Mutating a minibinder against citrate lyase holo-[acyl-carrier protein] synthase

The starting design was a 79-residue helical minibinder, modelled against citrate lyase holo-[acyl-carrier protein] synthase from Amphibacillus. All structures and binding outcomes here were estimated computationally, and none has been measured.

Target sequence: MFSNEGSQSLKAILARREERSILINHLLDQYGISVISIKLNIPGAIKNNPMLIELFDTSIAALKAVLKTSSKMIDEYNQRDLSTGPEYHGVICSLSPKEIKKRTIHFEETTSFGRLLDVDVIDPITYRSISRTELGYAMRKCYLCDQEAKVCARAQSHPIKDLYKEIEKIIKEM

Starting binder: SEDLELLRRLFRDLASYRDDEDEYEFDYIIEAARELFPALGIDSAAADRLLDELARIYAEGSGEPSVEEIYYQLLDYVQ

A model of the two together, with the target as the first chain:
């Protein structure tokens, strides 16, 4: 159940985004290979609680199992207790950044819960996240309809309670 | 002021924003900014226009005015 406990201020969210950028750039500078950066893609102010930690842990384990067949994680930072949401950052080799991204997109699209993840793969040459569209994939879909999630979020097409209800359904079916 | 520093940090973040995969975090940031503008003395009509411009920049990835131009417009209102 989503409650109002754990709401986060603008200041906290911005500070975390700055810290995340610093960590990612440090890893890129240190290793010179792809960085994978994973967060939850959850609407509203509720960013972390025991249910979301369990979802995140289960999802990270599943994604790593898929990636392990053809790549190697050579360093990782699992920051589960952040009030702004759990985060995972890893340094991953043996595949090109684009090949890693294709696999993460496949994972997101073929698991019931993968839609709840925001999986970024950062290219060590450009220092930029690889987008779905630059690889020819469609943008993420809305949880409730066939439109792009970005379009529905901007238009506020759905009440947040309906989004939370769908997310809870996804979590229960894991 | 603390509110003015927070405005500056927000716009520095928005100026570097490139990730179209953060759809719900961005929406949250924009809604939180709605509360910041009145604290800085920006009237509701100006705030609504500026929020629409920010939302448009996010959705389209570019356009006029730029994030930097919006920031300078906001500084004028704060004065």
């Amino acid at each position: 159940m989503f409650s109002n406990e754990g709401s986060q201020s603008l200041k906290a969210i911005l500070a975390r985004r700055e810290e995340r950028s610093i960590l990612i750039n440090h890893l890129l500078d240190q290793y010179g290979i792809s960085v994978i950066s994973i967060k939850l893609n959850i609407p509203g102010a509720i960013k972390n609680n025991p249910m979301l930690i369990e979802l995140f842990d289960t999802s990270i384990a599943a994604l790593k199992a898929v990636l392990k067949t053809s790549s190697k994680m050579i360093d990782e930072y699992n920051q589960r207790d952040l009030s702004t949401g759990p985060e995972y950052h890893g340094v991953i080799c043996s595949l090109s950044p684009k090949e890693i991204k294709k696999r993460t997109i496949h994972f997101e699209e073929t698991t019931s819960f993968g839609r709840l993840l925001d999986v970024d793969v950062i290219d060590p040459i450009t220092y930029r996240s690889i987008s779905r569209t630059e690889l020819g994939y469609a943008m993420r879909k809305c949880y409730l309809c066939d439109q792009e999630a970005k379009v529905c979020a901007r238009a506020q097409s759905h009440p947040i309670k309906d989004l939370y209800k769908e997310i809870e359904k996804i979590i229960k079916e894991m | 002021s603390e509110d003015l520093e927070l405005l500056r940090r927000l716009f520095r973040d928005l100026a570097s924003y490139r990730d179209d995969e953060d759809e719900y975090e961005f929406d949250y940031i924009i809604e939180a900014a709605r509360e910041l503008f009145p604290a800085l003395g920006i009237d509701s009509a100006a705030a609504d226009r500026l929020l629409d411009e920010l939302a448009r920049i996010y959705a389209e990835g570019s356009g006029e005015p730029s994030v930097e131009e919006i920031y300078y417009q906001l500084l004028d209102y704060v004065q």

The binder's first two helices lay against a target helix bearing Leu10, Ile13, Leu14 and Arg17. An acidic loop between them faced a mixture of target charges, including Lys101, Asp118, Asp120 and Arg140. Binder Tyr24 nestled among target Asn41, Ile42, Pro43, Tyr143 and Ala153, while the third helix reached target Lys150 and Arg154. Each candidate was compared with the parent sequence, meaning the best design up to that point.

Tyr28→Met/Ile29→Asp in the binder was likely a far poorer binder than the parent sequence. Tyr28 had hydrogen-bonded to the backbone of target Gln8 and covered Ile13, Gly44 and Ala45, while Ile29 met target Leu10, Ile13 and Arg17. The candidate could not be placed reliably. Losing the ring and putting a charge against hydrophobic residues could each have contributed.

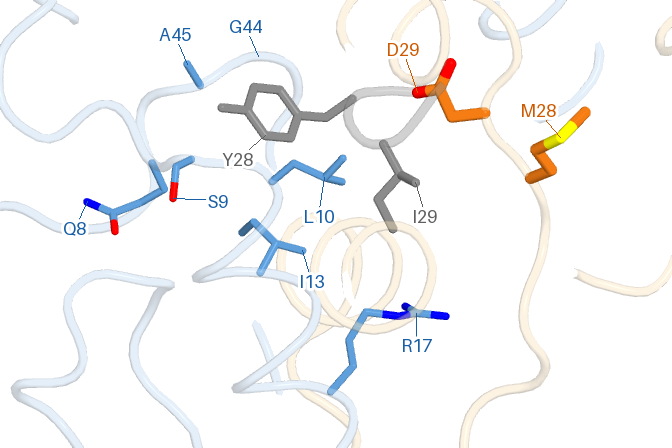
Tyr28→Met/Ile29→Asp overlaid on the parent's pose near target Gln8, Leu10, Ile13 and Arg17, with old side chains gray, new ones orange and target residues blue. Throughout, dashed lines are the polar contacts of just the one model drawn; the discussion ignores those that don't recur across predictions.

The likely effect of Glu23→Ser/Ala59→Trp was that binding got neither stronger nor weaker. Serine gave up the loop glutamate's salt bridge to target Arg140 and only grazed Asn41 and Asp118. Trp59 kept target Arg154 and added Lys150. The pose shifted and binder Asp22 took over Arg140, so gains may have offset losses. The parent stayed.

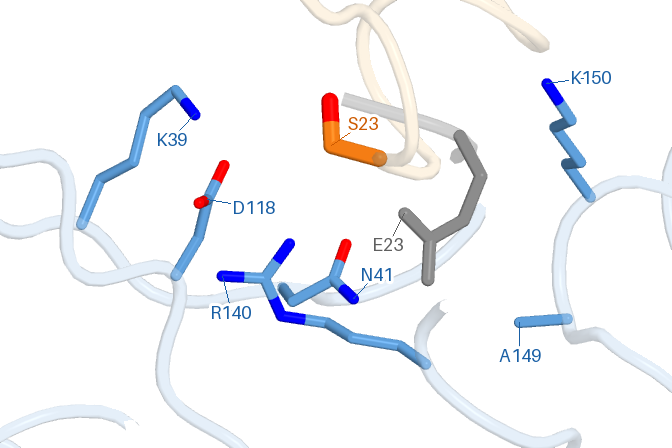
Glu23→Ser with target Asn41, Asp118, Arg140 and Lys150.

Arg18→His/Ala32→Thr gave no real change in predicted binding and was not kept. Neither residue at loop position 18 held the target steadily. Ala32 had rested against target Leu10, which threonine only brushed, so a small increase in size seemed tolerable there.

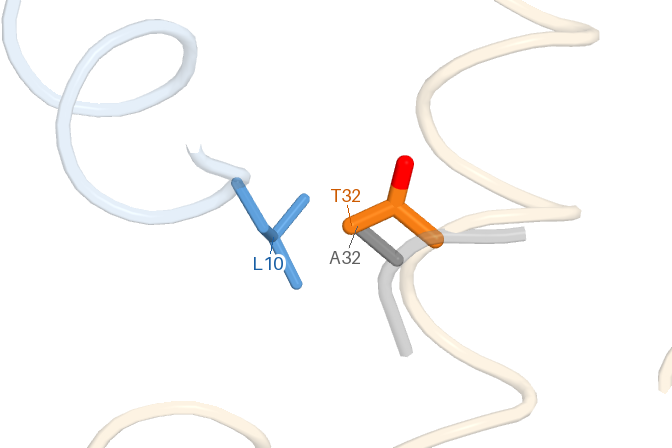
Ala32→Thr beside target Leu10.

Tyr24→Ser/Ile29→Val was likely a much weaker binder than its parent. Ser24 hydrogen-bonded to target Asn41 but could not reach Pro43, Tyr143 or Ala153. Val29 retained target Leu10 and lost Ile13 and Arg17. Both mutations shrank side chains on the second helix, and the new hydrogen bonding apparently could not replace that buried surface.

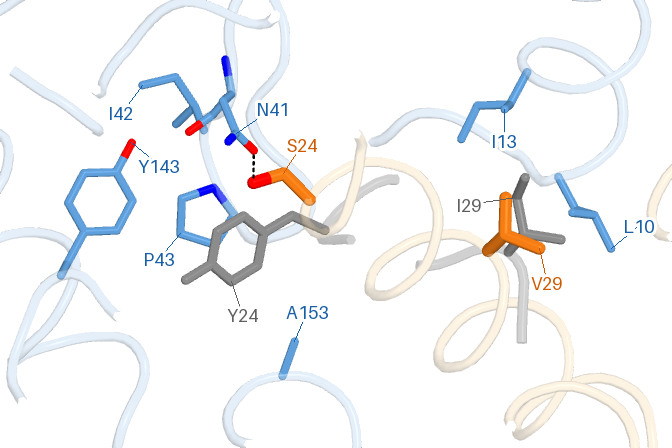
Tyr24→Ser/Ile29→Val with target Leu10, Ile13, Asn41, Pro43 and Tyr143.

The expected effect of Leu10→Lys/Tyr28→Ile was far weaker binding. No dependable pose emerged. Lysine put a charge where binder Leu10 had met target Leu14, and isoleucine lacked the ring and hydroxyl that Tyr28 had presented around target Gln8 and Ile13. Either could have disrupted this hydrophobic patch.

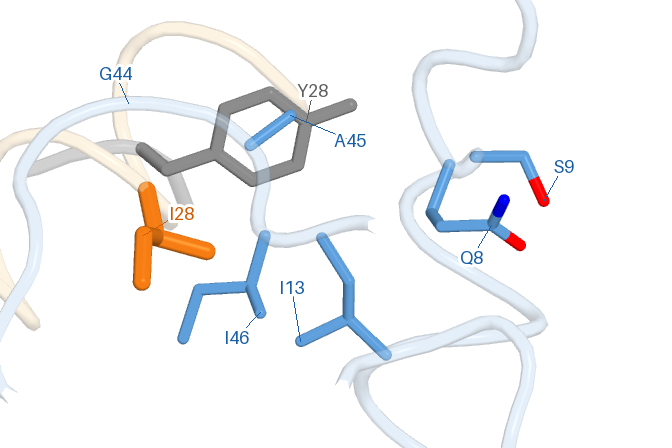
Tyr28→Ile near target Gln8, Ile13, Gly44 and Ala45.

Glu2→Asp/Glu25→Pro made a far worse binder in the prediction. Glu2 had paired with target Lys11, and Glu25 with target Arg17 and Arg20. The model found no convincing placement. Proline removed a charge and may also have distorted the second helix, although the shorter acid at position 2 could have played a part.

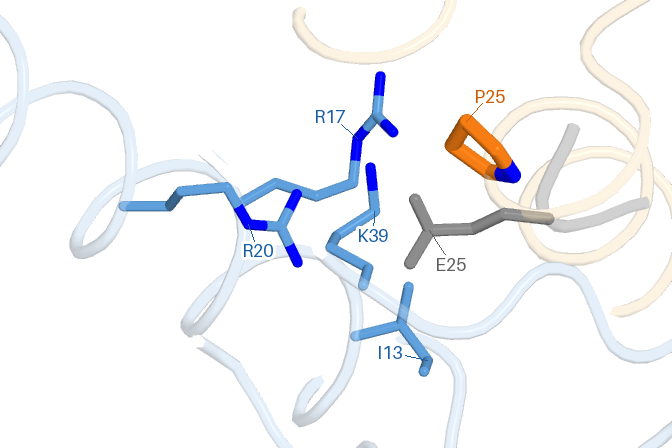
Glu25→Pro overlaid on the parent's pose, with target Ile13, Arg17, Arg20 and Lys39.

Arg56→His/Tyr58→Trp, on the third helix, was likely on par with the parent sequence, which was retained. Position 56 only skimmed target Arg154 either way. Trp58 lay against target Lys150 and kept the same backbone hydrogen bond, an interaction that needs no particular ring.

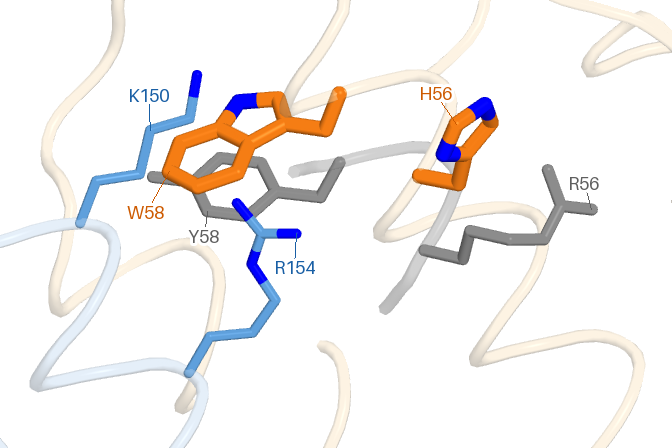
Arg56→His/Tyr58→Trp with target Lys150 and Arg154.

The likely effect of Asp19→Tyr/Ile29→Trp was that binding got much weaker. Tyr19 replaced an acid uncomfortably close to target Asp118 and Asp120, and settled against Ile24, Asp120 and Ile122. Trp29, however, kept only target Arg17, losing Leu10 and Ile13. The bulky ring may have fitted badly enough to outweigh any relief in the loop.

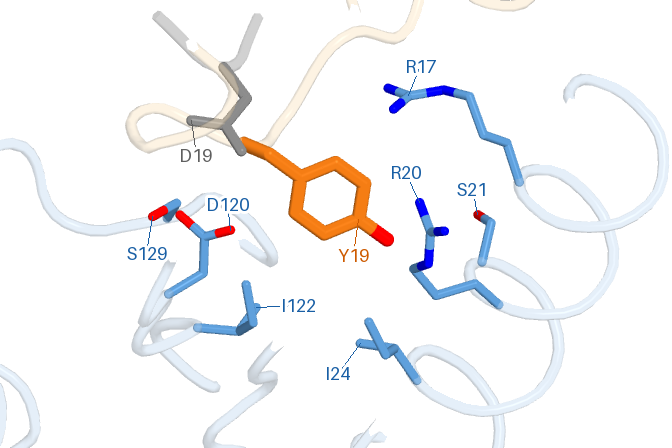
Asp19→Tyr with target Ile24, Asp120 and Ile122.

Glu21→Gln/Glu25→Asp was predicted to be a worse binder. Gln21 escaped repulsion from target Asp118 and Asp120 and hydrogen-bonded to Asp120 and Ser129, but forfeited the Lys101 salt bridge. The shorter Asp25 kept target Arg17, traded Arg20 for Lys47 and lost Ile13. Removing a like-charge pairing apparently did not make up for these losses.

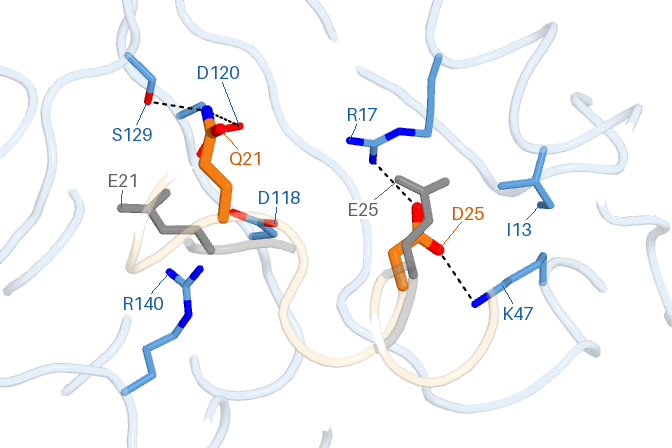
Glu21→Gln/Glu25→Asp with target Arg17, Lys47, Asp120 and Ser129.

Glu21→Gln/Tyr24→Val was likely a far poorer binder than the parent. It had no trustworthy pose. Since the previous candidate also carried Gln21 and suffered less, suspicion fell on valine, probably too short to span the pocket between target Asn41 and Tyr143.

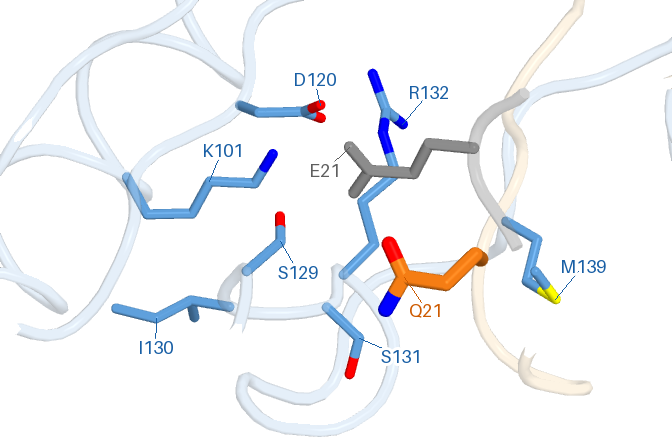
Glu21→Gln near target Lys101, Asp120 and Ser129.

The likely effect of Tyr17→Phe/Leu50→Ile was that binding got stronger, and this candidate became the parent sequence. Direct contacts did not explain it: loop position 17 only grazed target Arg17 before and after, and position 50 on the third helix had no steady target partner. Elsewhere, binder Arg18 gained a salt bridge to target Asp120 and binder Glu21 one to target Arg17, while the first helix lost some contact. The loop may have settled differently, but neither mutation could be credited alone.

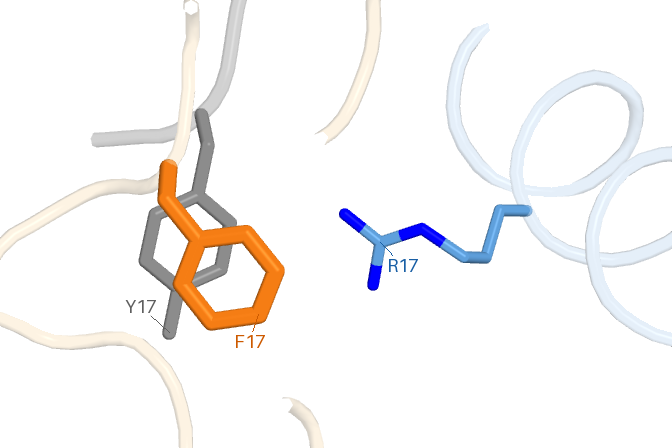
Tyr17→Phe beside target Arg17.

Phe17→Leu/Ala32→Phe gave a much worse binder by prediction. The complex could not be modelled with confidence. Alanine had fitted closely against target Leu10, so a phenyl ring may have been too large where threonine had been tolerated. Losing the aromatic residue in the loop might also have mattered.

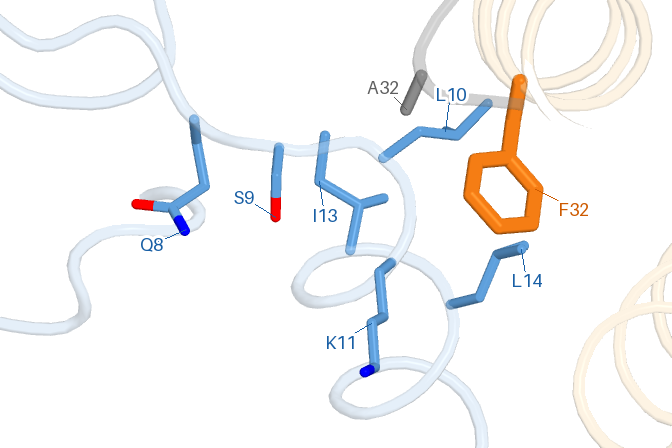
Ala32→Phe near target Leu10, Ile13 and Leu14.

Asp20→Glu/Glu25→Leu was likely a poorer binder than the parent sequence. Asp20 had hydrogen-bonded to target Ser129 and touched Ser131, whereas the longer glutamate found no steady partner. Leu25 leaned on target Ile13 and Arg17 but could not form the salt bridge to Arg17. Hydrophobic contact seemed an inadequate substitute for these polar interactions.

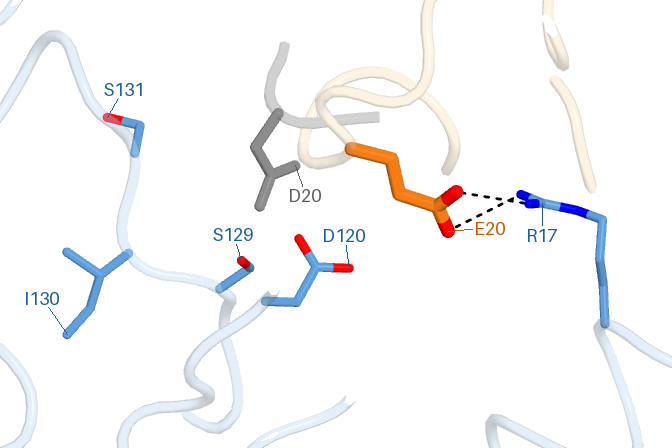
Asp20→Glu with target Asp120, Ser129 and Ser131.

The expected effect of Ile29→Leu/Tyr71→Phe was weaker binding. Leu29 touched target Arg17 just as isoleucine had, and position 71 on the fourth helix had no stable target contact. The mutated residues offered no clear explanation, though the recently gained salt bridges from binder Arg18 and Glu21 disappeared.

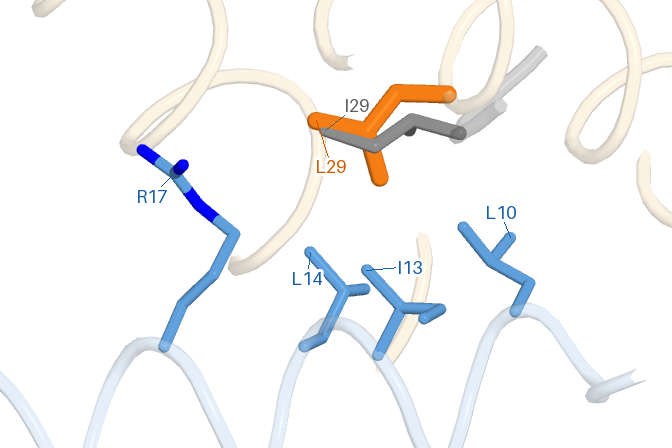
Ile29→Leu with target Leu10, Ile13, Leu14 and Arg17.

Asp13→Ser/Tyr24→Phe made a better binder in the prediction and was carried forward as the parent sequence. On the first helix, Ser13 replaced a salt bridge to target Arg17 with a hydrogen bond. Phe24 kept target Asn41, Ile42, Pro43 and Tyr143, and exchanged Ala153 for Leu163. Binder Leu6 and Leu10 also regained target Leu10 and Leu14, respectively. A ring without a hydroxyl may suit that largely nonpolar pocket, though serine could share the credit.

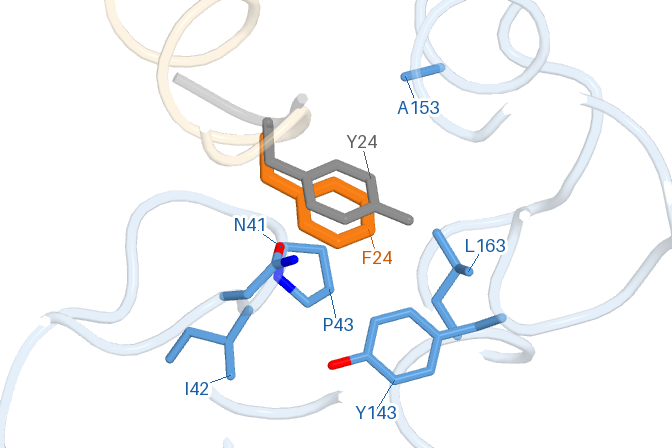
Tyr24→Phe among target Asn41, Ile42, Pro43, Tyr143, Ala153 and Leu163.

Ile30→Glu/Ala55→Glu was likely a weaker binder than its parent. Glu55, on the third helix, formed a salt bridge with target Arg154, which alanine had hardly reached, while position 30 stayed without a steady partner. Binder Arg56 lost target Arg154 and binder Glu23 lost target Lys150. An exposed salt bridge often gains little against the cost of shedding water, and this one may simply have displaced other contacts.

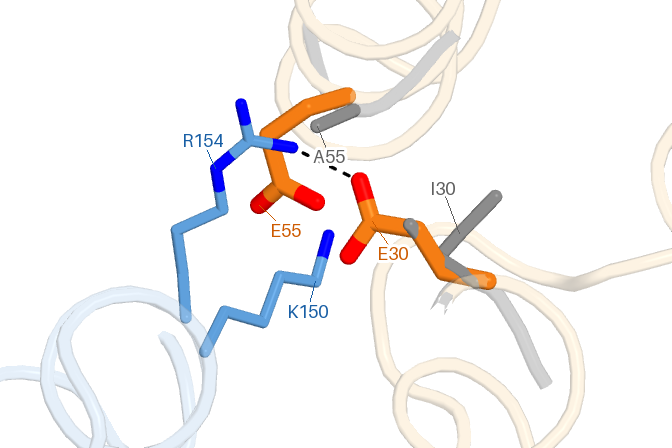
Ile30→Glu/Ala55→Glu with target Lys150 and Arg154, the parent overlaid on the candidate's pose.

The likely effect of Leu10→Val/Ile30→Glu was that binding got weaker. Val10 touched both target Leu10 and Leu14, and Glu30 paired with target Arg154, but binder Arg56 and Ala59 let go of that arginine. The contacts did not settle the cause, although valine's poorer fit to helical structure may have contributed.

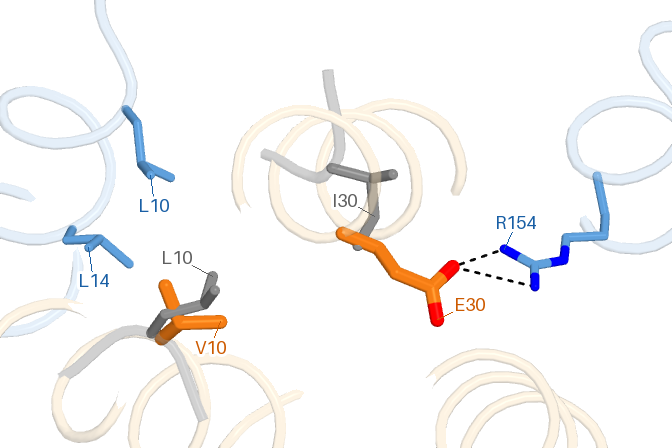
Leu10→Val/Ile30→Glu with target Leu10, Leu14 and Arg154.

Ile29→Leu/Ile30→Glu left predicted binding about unchanged, so the parent stayed. Leu29 preserved the contact with target Ile13. Binder Glu30 and Asp27 both paired with target Arg154, while the loop lost links to target Arg132 and Lys39. Neither Leu29 nor Glu30 was therefore necessarily harmful, and their effects probably depended on the surrounding sequence.

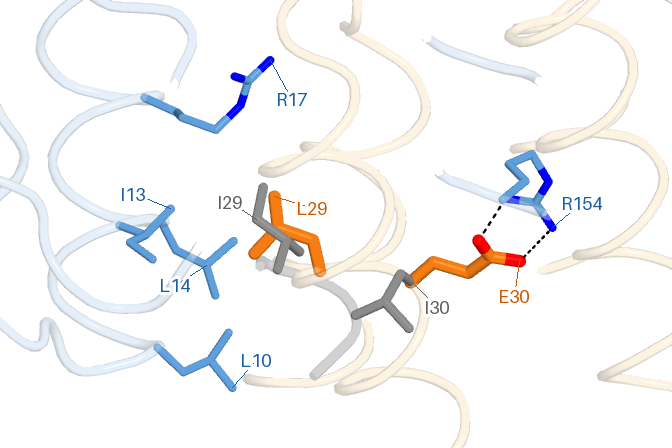
Ile29→Leu/Ile30→Glu with target Ile13, Arg17 and Arg154.

The best design carried Asp13→Ser/Tyr17→Phe/Tyr24→Phe/Leu50→Ile. It had a confidently modelled interface and was predicted to bind far better than the starting design.

Final binder: SEDLELLRRLFRSLASFRDDEDEFEFDYIIEAARELFPALGIDSAAADRILDELARIYAEGSGEPSVEEIYYQLLDYVQ

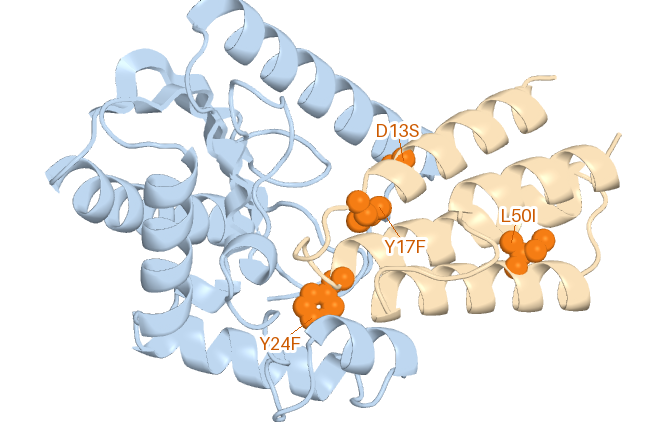
The final complex, with the target pale blue, the binder pale orange and side chains that differ from the start shown as orange spheres.

Because mutations came in pairs, the preferences at single positions remain inferences. The predictions favored a hydrophobic face built on the second helix. It needed an aromatic ring at binder position 24, with phenylalanine in the best design, for the pocket lined by target Ile42, Pro43, Tyr143 and Leu163. Beside it, they favored Tyr28 near target Gln8 and Ala45, isoleucine or possibly leucine at 29 against target Ile13, and a small residue at 32 against target Leu10. Binder Leu6 and Leu10 completed that face.

Around it, the predictions favored well-placed polar groups: binder Glu21 and Glu25 toward target Arg17 and Lys39, Ser13 toward target Arg17, Asp20 toward target Lys101, and Arg18 toward target Asp118 and Asp120, although histidine at 18 was tolerated early on. The third helix accepted larger rings near target Lys150, but extra acids near target Arg154 brought no predicted gain. The changes to avoid were losing the rings at binder positions 24 or 28, adding charge to the hydrophobic face, putting bulky aromatics at 29 or 32, shrinking 29, and replacing Glu25, especially with proline.